# Editing a minibinder against a bacterial PD(D/E)XK endonuclease domain-containing protein

Target sequence: MTPRQSEISAESYAASVLARAGYQVSVQYGANQPDYDLVAEKPGRILLVSVKGSQDGGWPLAVARKKKEVTYHQAIDEWKATQRKDIVFIFVQFLGIPLTSAPRVYVARPDDVATYMKSQCNGRGHCSLAENYRRDHPKSHYTQQIPKDWNFSQVRIDTI

Starting binder: MEKFVYASLETFLAIAKEFLASKGIKEFSSEDGVLTVVEPYFDFYIEEIDGEEIVFYKELEEQ

This is the structural model for those sequences.
Amino acid sequence: MTPRQSEISAESYAASVLARAGYQVSVQYGANQPDYDLVAEKPGRILLVSVKGSQDGGWPLAVARKKKEVTYHQAIDEWKATQRKDIVFIFVQFLGIPLTSAPRVYVARPDDVATYMKSQCNGRGHCSLAENYRRDHPKSHYTQQIPKDWNFSQVRIDTI
Amino acid sequence: MEKFVYASLETFLAIAKEFLASKGIKEFSSEDGVLTVVEPYFDFYIEEIDGEEIVFYKELEEQ
């Protein structure tokens, strides 16, 4: 897929799983910049959703903000500061997924993402969100795995 | 004191691919995935110089 096809695929898939989870889903035309892509609603609950697609195991969220004399934590905080506090991210990963299989889906808030990224690399921070790192590699000194409780589920999406 | 070296983003990605191959890491499908996977092995920053992204980087010592 091209980057644009990946983005379209991720947004469509997120809308689908939200609908299957019992949400009324509206696609935001013209409201996507810089905020959110979807609105998901059920009685007493409204989610403003930003969808992030990937086909390479990671999302370069704060990399462009890692400038000279900017720390990893500062770059991550600057990225977070551009996000609405009430946004929900849905991350969709297509790496290694056959066309007929479901992609991996994660759900988190900007604060969750920033806290996780800052904790990586022994507290230095990691300006990209890596889905999984250190598989079958005994010399790797870094372990990165998106927290299991970010996995899309009825409970996760109803309680985030 | 060791200094940062630099390369264009495209050249850095090629260097990163060779670095990861030397570590036996082959589980990436695109250039963006290469950047994500290699980031923990380097200290880096990015500057735009004359409309081009230049990556300044230094390989971190293994423990």
């Amino acid at each position: 897929m091209t980057p644009r096809q990946s983005e379209i695929s991720a947004e469509s898939y997120a809308a689908s799983v939200l609908a299957r989870a019992g949400y009324q889903v509206s696609v935001q035309y013209g409201a996507n910049q810089p905020d959110y892509d979807l609105v998901a609603e059920k009685p007493g609950r409204i989610l403003l959703v930003s969808v992030k697609g990937s086909q390479d195991g990671g999302w370069p969220l704060a990399v462009a903000r890692k400038k000279k004399e900017v720390t990893y934590h500062q770059a991550i905080d600057e990225w977070k500061a551009t996000q609405r506090k009430d946004i929900v991210f849905i991350f969709v990963q297509f790496l290694g997924i056959p066309l007929t299989s479901a992609p991996r889906v994660y759900v988190a808030r900007p604060d969750d993402v920033a806290t996780y990224m800052k904790s990586q690399c022994n507290g230095r921070g990691h300006c990209s969100l890596a889905e999984n790192y250190r598989r079958d590699h005994p010399k790797s000194h870094y372990t990165q795995q998106i927290p299991k409780d970010w996995n899309f589920s009825q409970v996760r999406i109803d309680t985030i | 004191m060791e200094k940062f070296v630099y390369a264009s983003l495209e050249t850095f990605l090629a260097i990163a691919k060779e670095f990861l191959a030397s570590k036996g890491i082959k589980e990436f499908s695109s250039e963006d995935g290469v950047l994500t996977v290699v980031e923990p092995y380097f200290d880096f920053y990015i500057e735009e110089i004359d409309g081009e992204e230049i990556v300044f980087y230094k390989e971190l010592e293994e423990q």

All structures and binding effects here are computed, not measured.

## Round 1

Q: Pro40, in the binder's second helix, rests against target Cys121 and His126. Does p.Pro40Ser improve recognition of the target?

A: No, predicted recognition worsens greatly, and the starting design remains the reference. No reliable bound arrangement emerges. Serine probably lacks the rigidity and nonpolar surface that suit proline to this spot.

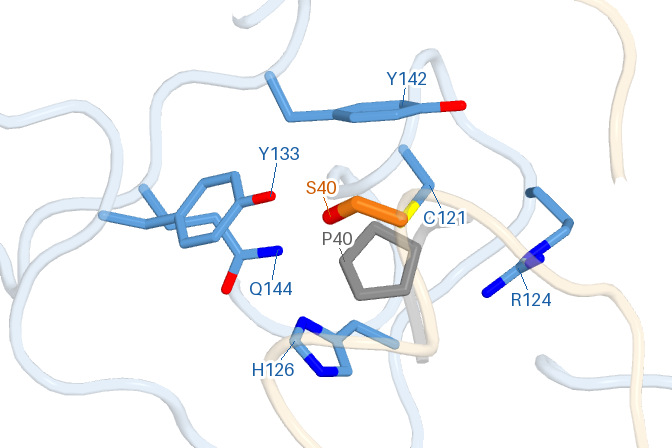
p.Pro40Ser overlaid on the reference pose, with the old side chain gray, the new one orange, and target residues including Cys121 and His126 blue. Throughout, dashed lines are the polar contacts of just the one model drawn; the text counts only contacts that most of the models share.

## Round 2

Q: Glu48, on the binder's second strand, has no lasting target contact. How does the p.Glu48Lys variant bind compared with the reference?

A: It is predicted to bind far more weakly and cannot be placed with confidence. Direct contacts do not explain this, though a positive charge may be unwelcome on a strand running past target Lys66, Lys67 and Lys68.

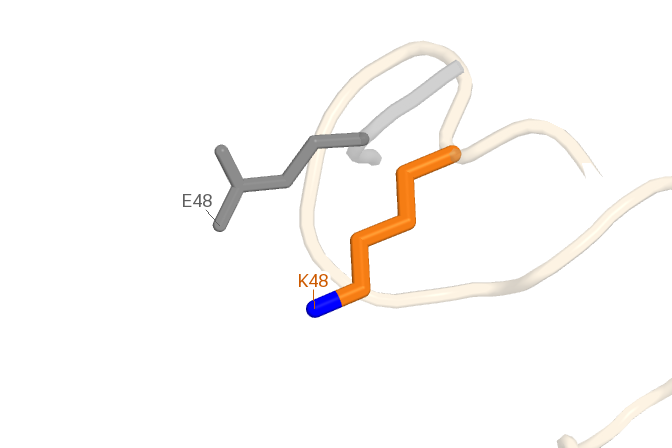
p.Glu48Lys overlaid on the reference pose, with no target residue near enough to draw.

## Round 3

Q: Binder loop residue Ser30 hydrogen-bonds to target Asp56. Does p.Ser30Thr make this a better binder?

A: Yes, in the prediction it does, and the variant becomes the reference. Thr30 keeps that bond, adds one through its backbone and presses against Asp56, perhaps helped by its extra methyl group. Elsewhere, binder Glu62 gains a salt bridge to target Lys139, while binder Ser29 loses its bond to target Gln55.

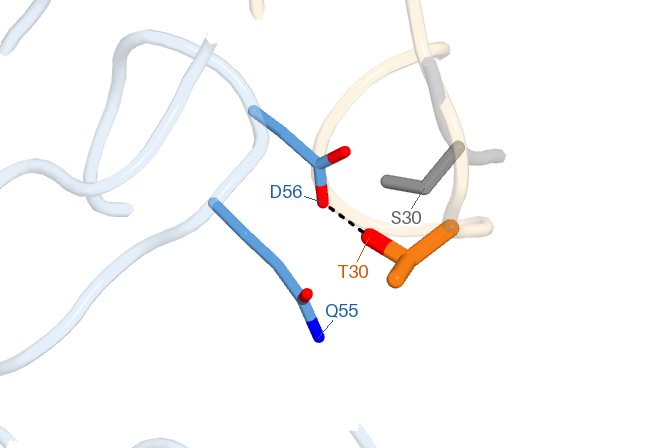
p.Ser30Thr beside target Gln55 and Asp56.

## Round 4

Q: Val37, in the binder's second helix, makes no consistent target contact in the reference. Does p.Val37Phe leave affinity unchanged?

A: No, predicted affinity actually increases, and the edit is kept. Phe37 lies against target Gly57, where the absence of a side chain probably lets a flat ring cover the backbone. Binder Glu39 gains a salt bridge to target Arg124, although binder Pro40 and Tyr41 lose contacts around target Arg135.

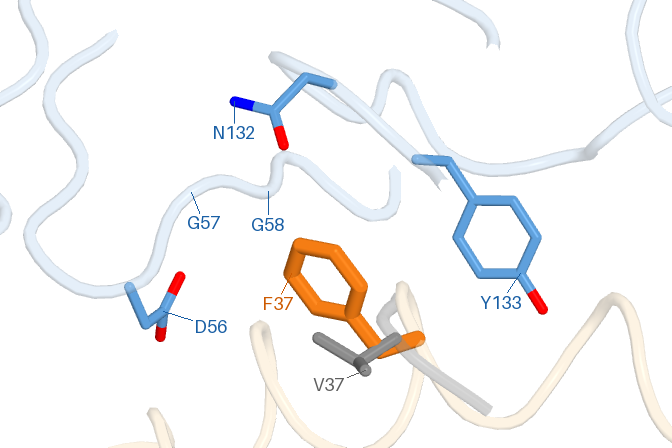
p.Val37Phe near target Gly57, Gly58 and Tyr133.

## Round 5

Q: Binder Phe37 covers target Gly57, while binder Phe44 nestles among target Val63, Lys66 and Tyr72. Does p.Phe37Leu/p.Phe44Leu improve recognition?

A: No, modelled recognition worsens sharply, with no dependable complex. Leucine may be too small to replace a broad ring, but neither edit can be blamed individually.

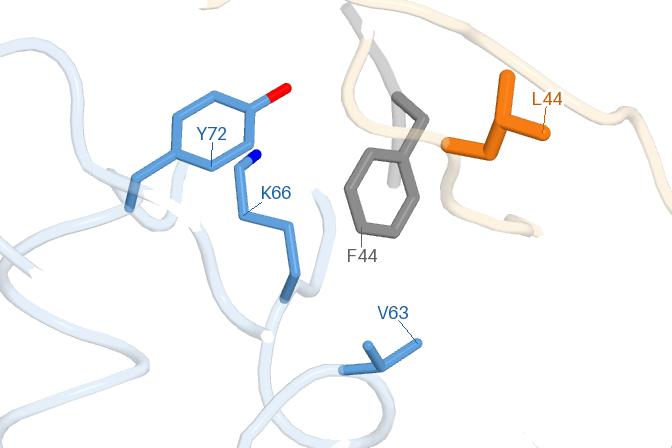
p.Phe44Leu overlaid on the reference pose, with target Val63, Lys66 and Tyr72.

## Round 6

Q: Binder Glu39 pairs with target Arg124, lies against His126 and Cys127, and hydrogen-bonds to Ser128 and the backbone of Cys127 and Ser128. How does the p.Glu39Ser variant compare with the reference?

A: It is expected to bind much more weakly. Ser39 hydrogen-bonds only to Arg124, apparently too short to reach the other partners, and it has no charge for a salt bridge. Binder Phe44 also loses contacts with target Lys66 and Tyr72.

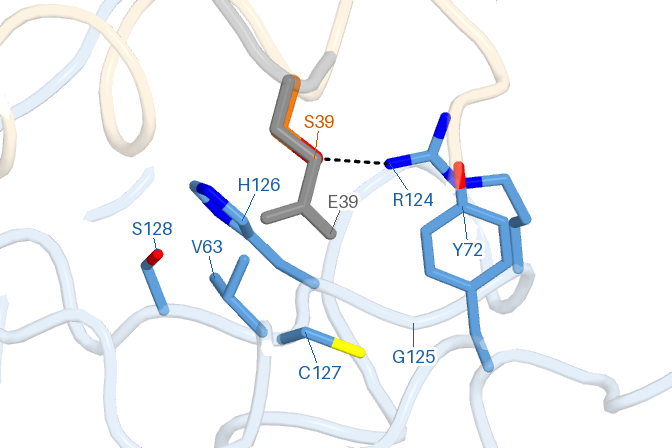
p.Glu39Ser with target Arg124, His126, Cys127 and Ser128.

## Round 7

Q: Tyr41, ending the binder's second helix, only grazes target Tyr133 and Arg135. Does p.Tyr41Leu make a better binder?

A: No, it is predicted to make a worse one. Leu41 does settle against Arg135, while target Tyr72 trades packing with binder Phe44 for binder Glu39. An aromatic ring at position 41 may better preserve the neighbouring fit.

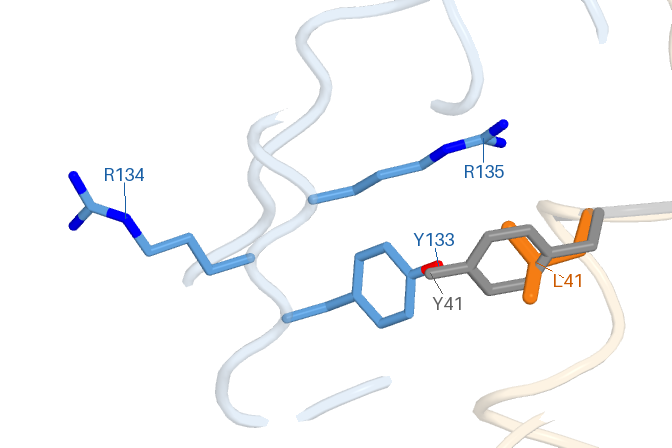
p.Tyr41Leu beside target Tyr133, Arg134 and Arg135.

## Round 8

Q: In the binder's loop, Glu27 brushes target Leu95, and Thr30 touches target Gln55 and bonds to Asp56. Does p.Glu27Asn/p.Thr30Ser leave affinity intact?

A: Yes, computed affinity is about the same, and the reference stays. Asn27 skims Asp56, and Ser30 hydrogen-bonds to it. New bonds from binder Ser29 to Asp56 and binder Ile46 to target Lys67 may offset the loss of threonine's methyl group.

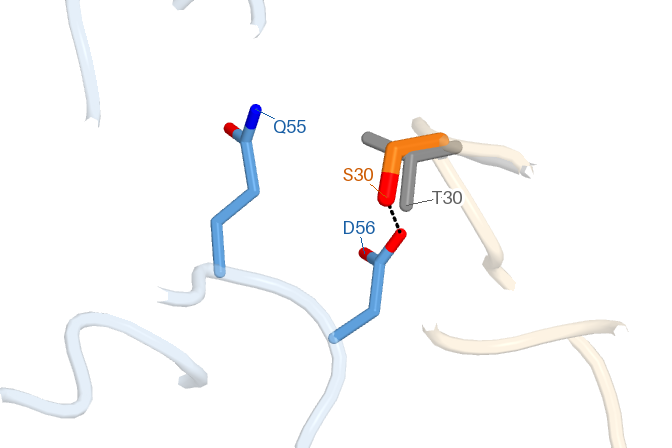
p.Thr30Ser beside target Gln55 and Asp56.

## Round 9

Q: Binder loop residue Ile25 has no stable target contact, and binder Tyr41 lightly touches target Tyr133 and Arg135. Does p.Ile25Tyr/p.Tyr41Phe improve recognition?

A: Yes, predicted recognition improves, and both edits enter the reference. Tyr25 hydrogen-bonds to the backbone of target Arg134, Phe41 leans on Arg135, and binder Ser29 gains a bond to target Asp56. Tyrosine's reach, phenylalanine's packing or both could be responsible.

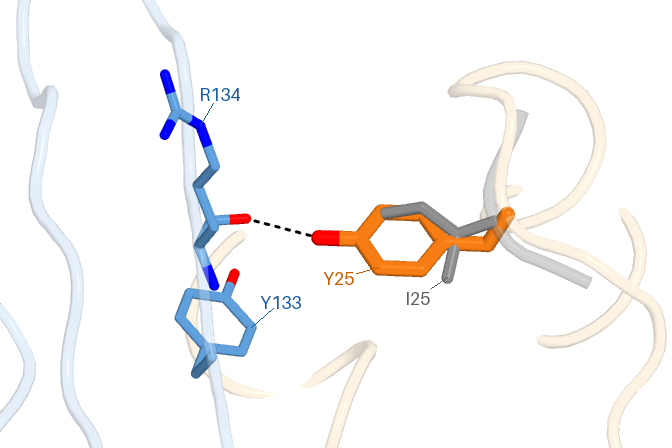
p.Ile25Tyr with target Tyr133 and Arg134.

## Round 10

Q: Lys23, in the binder's first helix, has no regular target partner. Binder Thr36 fits against target Gly58, Ser128 and Ala130 and hydrogen-bonds to Trp59 and His126. How does the p.Lys23Glu/p.Thr36Ala variant bind?

A: It binds more weakly than the reference in the model. Glu23 gains a bond to target His137, but Ala36 keeps only the Gly58 contact and the backbone bond to His126. Losing threonine's hydroxyl and packing is the likelier cause, though the edits are not tested separately.

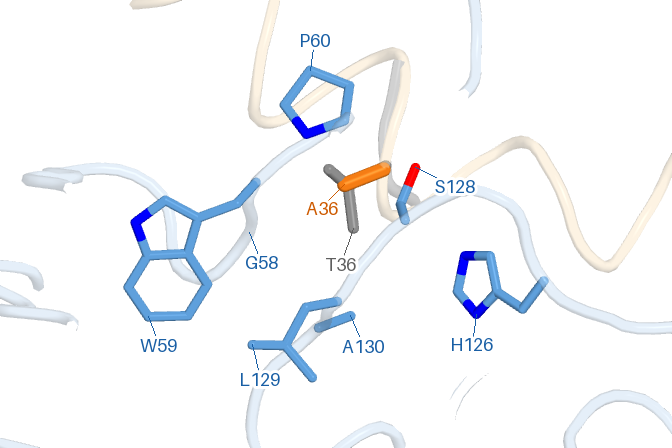
p.Thr36Ala among target Gly58, Trp59, Ser128 and Ala130.

## Round 11

Q: Gly33, in the binder's second helix, has only glancing contact with target Asp56. Does p.Gly33Ser make a better binder?

A: No, a far worse one by prediction. Ser33 touches Asp56 and bonds to it through its backbone, but binder Phe28, Ser29 and Thr30 each lose a contact with target Asp56 or Gln55. Even a small side chain may crowd that loop out of position.

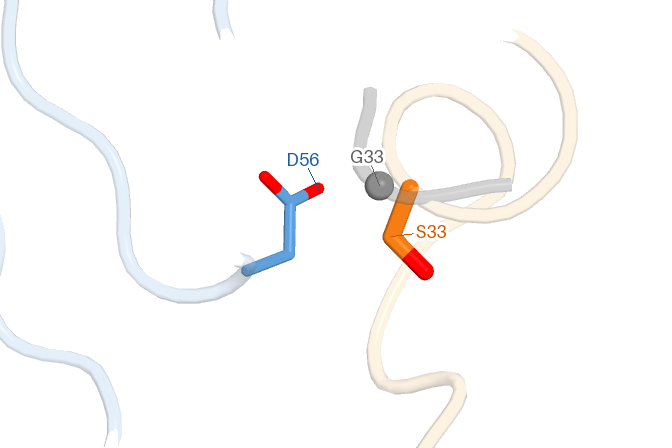
p.Gly33Ser beside target Asp56.

## Round 12

Q: Binder Glu27 now has no persistent contact, whereas binder Glu39 engages target Arg124 and His126 through Ser128. Does p.Glu27Asn/p.Glu39Gln leave affinity intact?

A: No, predicted affinity drops steeply, and no trustworthy placement is found. Position 39 is the stronger suspect, since Asn27 is tolerated in round 8's pair.

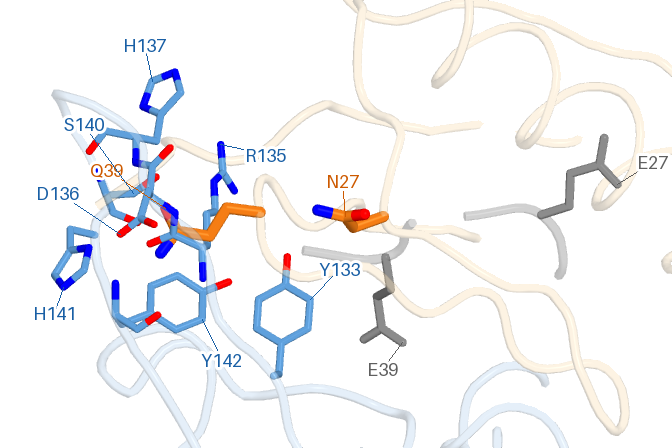
p.Glu27Asn/p.Glu39Gln overlaid on the reference pose, with target Tyr133, Arg135 and His137.

## Round 13

Q: Binder Glu39 forms a salt bridge with target Arg124 and hydrogen bonds with Cys127 and Ser128. Does p.Glu39Gln alone improve recognition?

A: No, computed recognition worsens greatly, again without a reliable complex. Glutamine is about the same size but neutral, suggesting that this site needs the carboxylate's charge and its two hydrogen-bond-accepting oxygens.

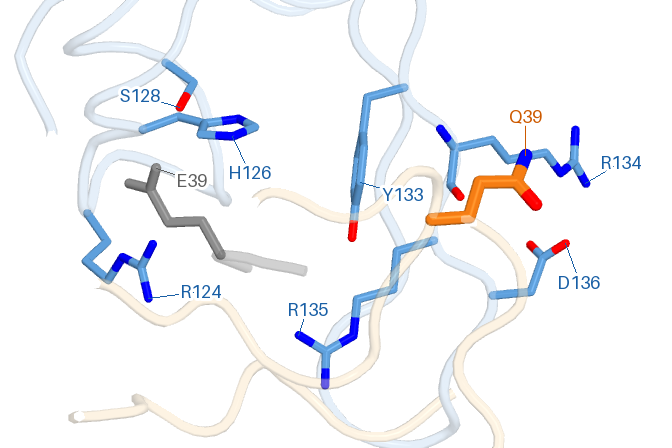
p.Glu39Gln overlaid on the reference pose, with target Arg124, His126 and Ser128.

## Round 14

Q: Binder Pro40 sits against target Cys121, His126 and Tyr133, and its backbone bonds to Arg135. How does the p.Pro40Leu variant compare with the reference?

A: It is predicted to bind far more weakly. Leu40 retains only His126 and Tyr133, and binder Glu39 loses its salt bridge to target Arg124. With serine also disfavored, proline's compact, rigid ring probably matters more than hydrophobicity alone.

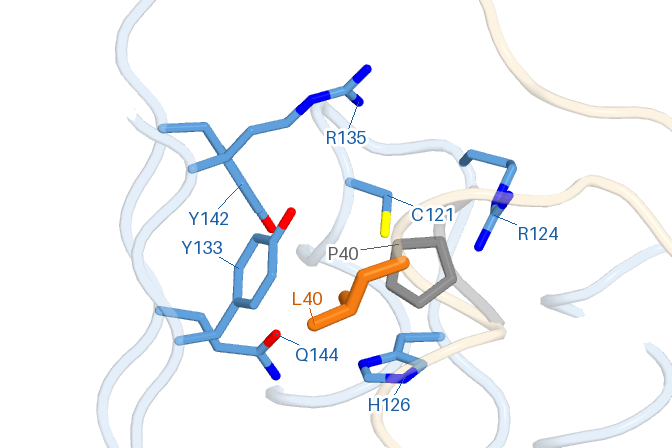
p.Pro40Leu among target Cys121, His126, Tyr133 and Arg135.

## Round 15

Q: Tyr45, on the binder's second strand, lies along target Lys67 and Lys68. Does p.Tyr45Glu make a better binder?

A: No, the prediction is a much worse one, with no convincing bound arrangement. Although glutamate offers the opposite charge, these lysines seem to prefer a ring against their hydrocarbon stems.

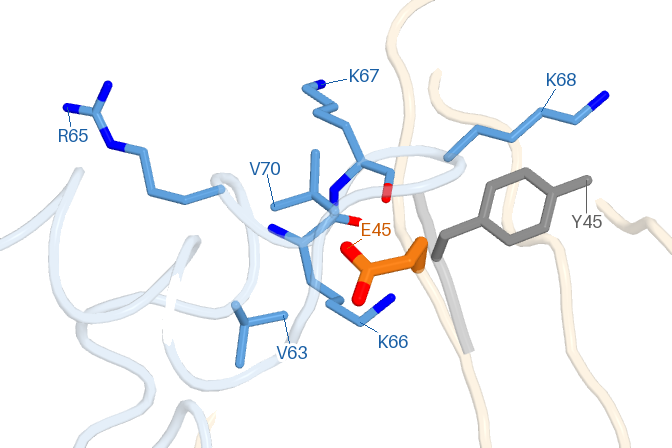
p.Tyr45Glu overlaid on the reference pose, with target Lys66, Lys67 and Lys68.

## Round 16

Q: Binder loop residue Phe28 rests on target Asp56. Does p.Phe28Val leave affinity intact?

A: No, modelled affinity falls sharply, and the binder's placement becomes uncertain. Valine may be too short to reach Asp56 or to support the loop's shape.

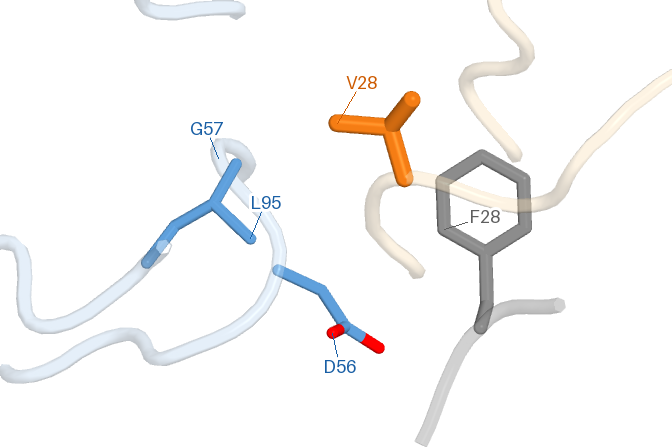
p.Phe28Val overlaid on the reference pose, with target Asp56, Gly57 and Leu95.

## What this target wants from a binder

The best design comes from round 9 and carries p.Ile25Tyr/p.Ser30Thr/p.Val37Phe/p.Tyr41Phe. It is predicted to bind far better than the starting design, with a confidently modelled interface.

Final binder: MEKFVYASLETFLAIAKEFLASKGYKEFSTEDGVLTFVEPFFDFYIEEIDGEEIVFYKELEEQ

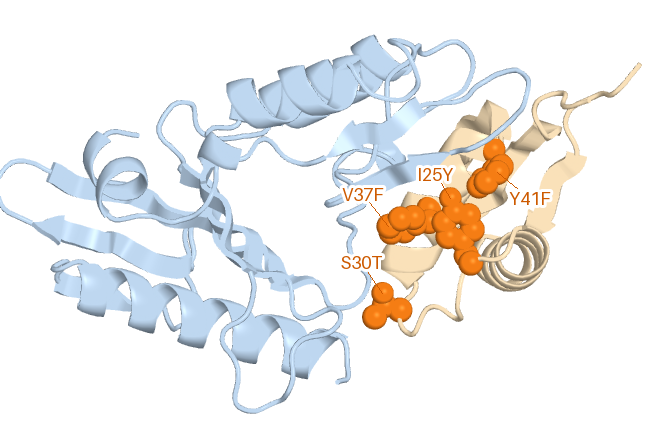
The final complex, with the target pale blue, the binder pale orange and the side chains that differ from the start as orange spheres.

The predictions favor a second helix anchored by binder Glu39, whose carboxylate meets target Arg124, Cys127 and Ser128, and by compact Pro40 against target Cys121 and His126. They also favor glycine at 33, phenylalanine at 37 over target Gly57, and probably threonine at 36 and an aromatic ring at 41.

On either side, the favored binder has Phe28 and a small hydroxyl-bearing residue at 30 against target Asp56, and Tyr45 along target Lys67 and Lys68. Binder Tyr25 and Phe44 also look useful, though each is changed only as part of a pair.

The predictions argue against neutralizing binder Glu39, replacing Pro40, enlarging Gly33, exchanging interface rings for smaller side chains, or putting lysine at position 48.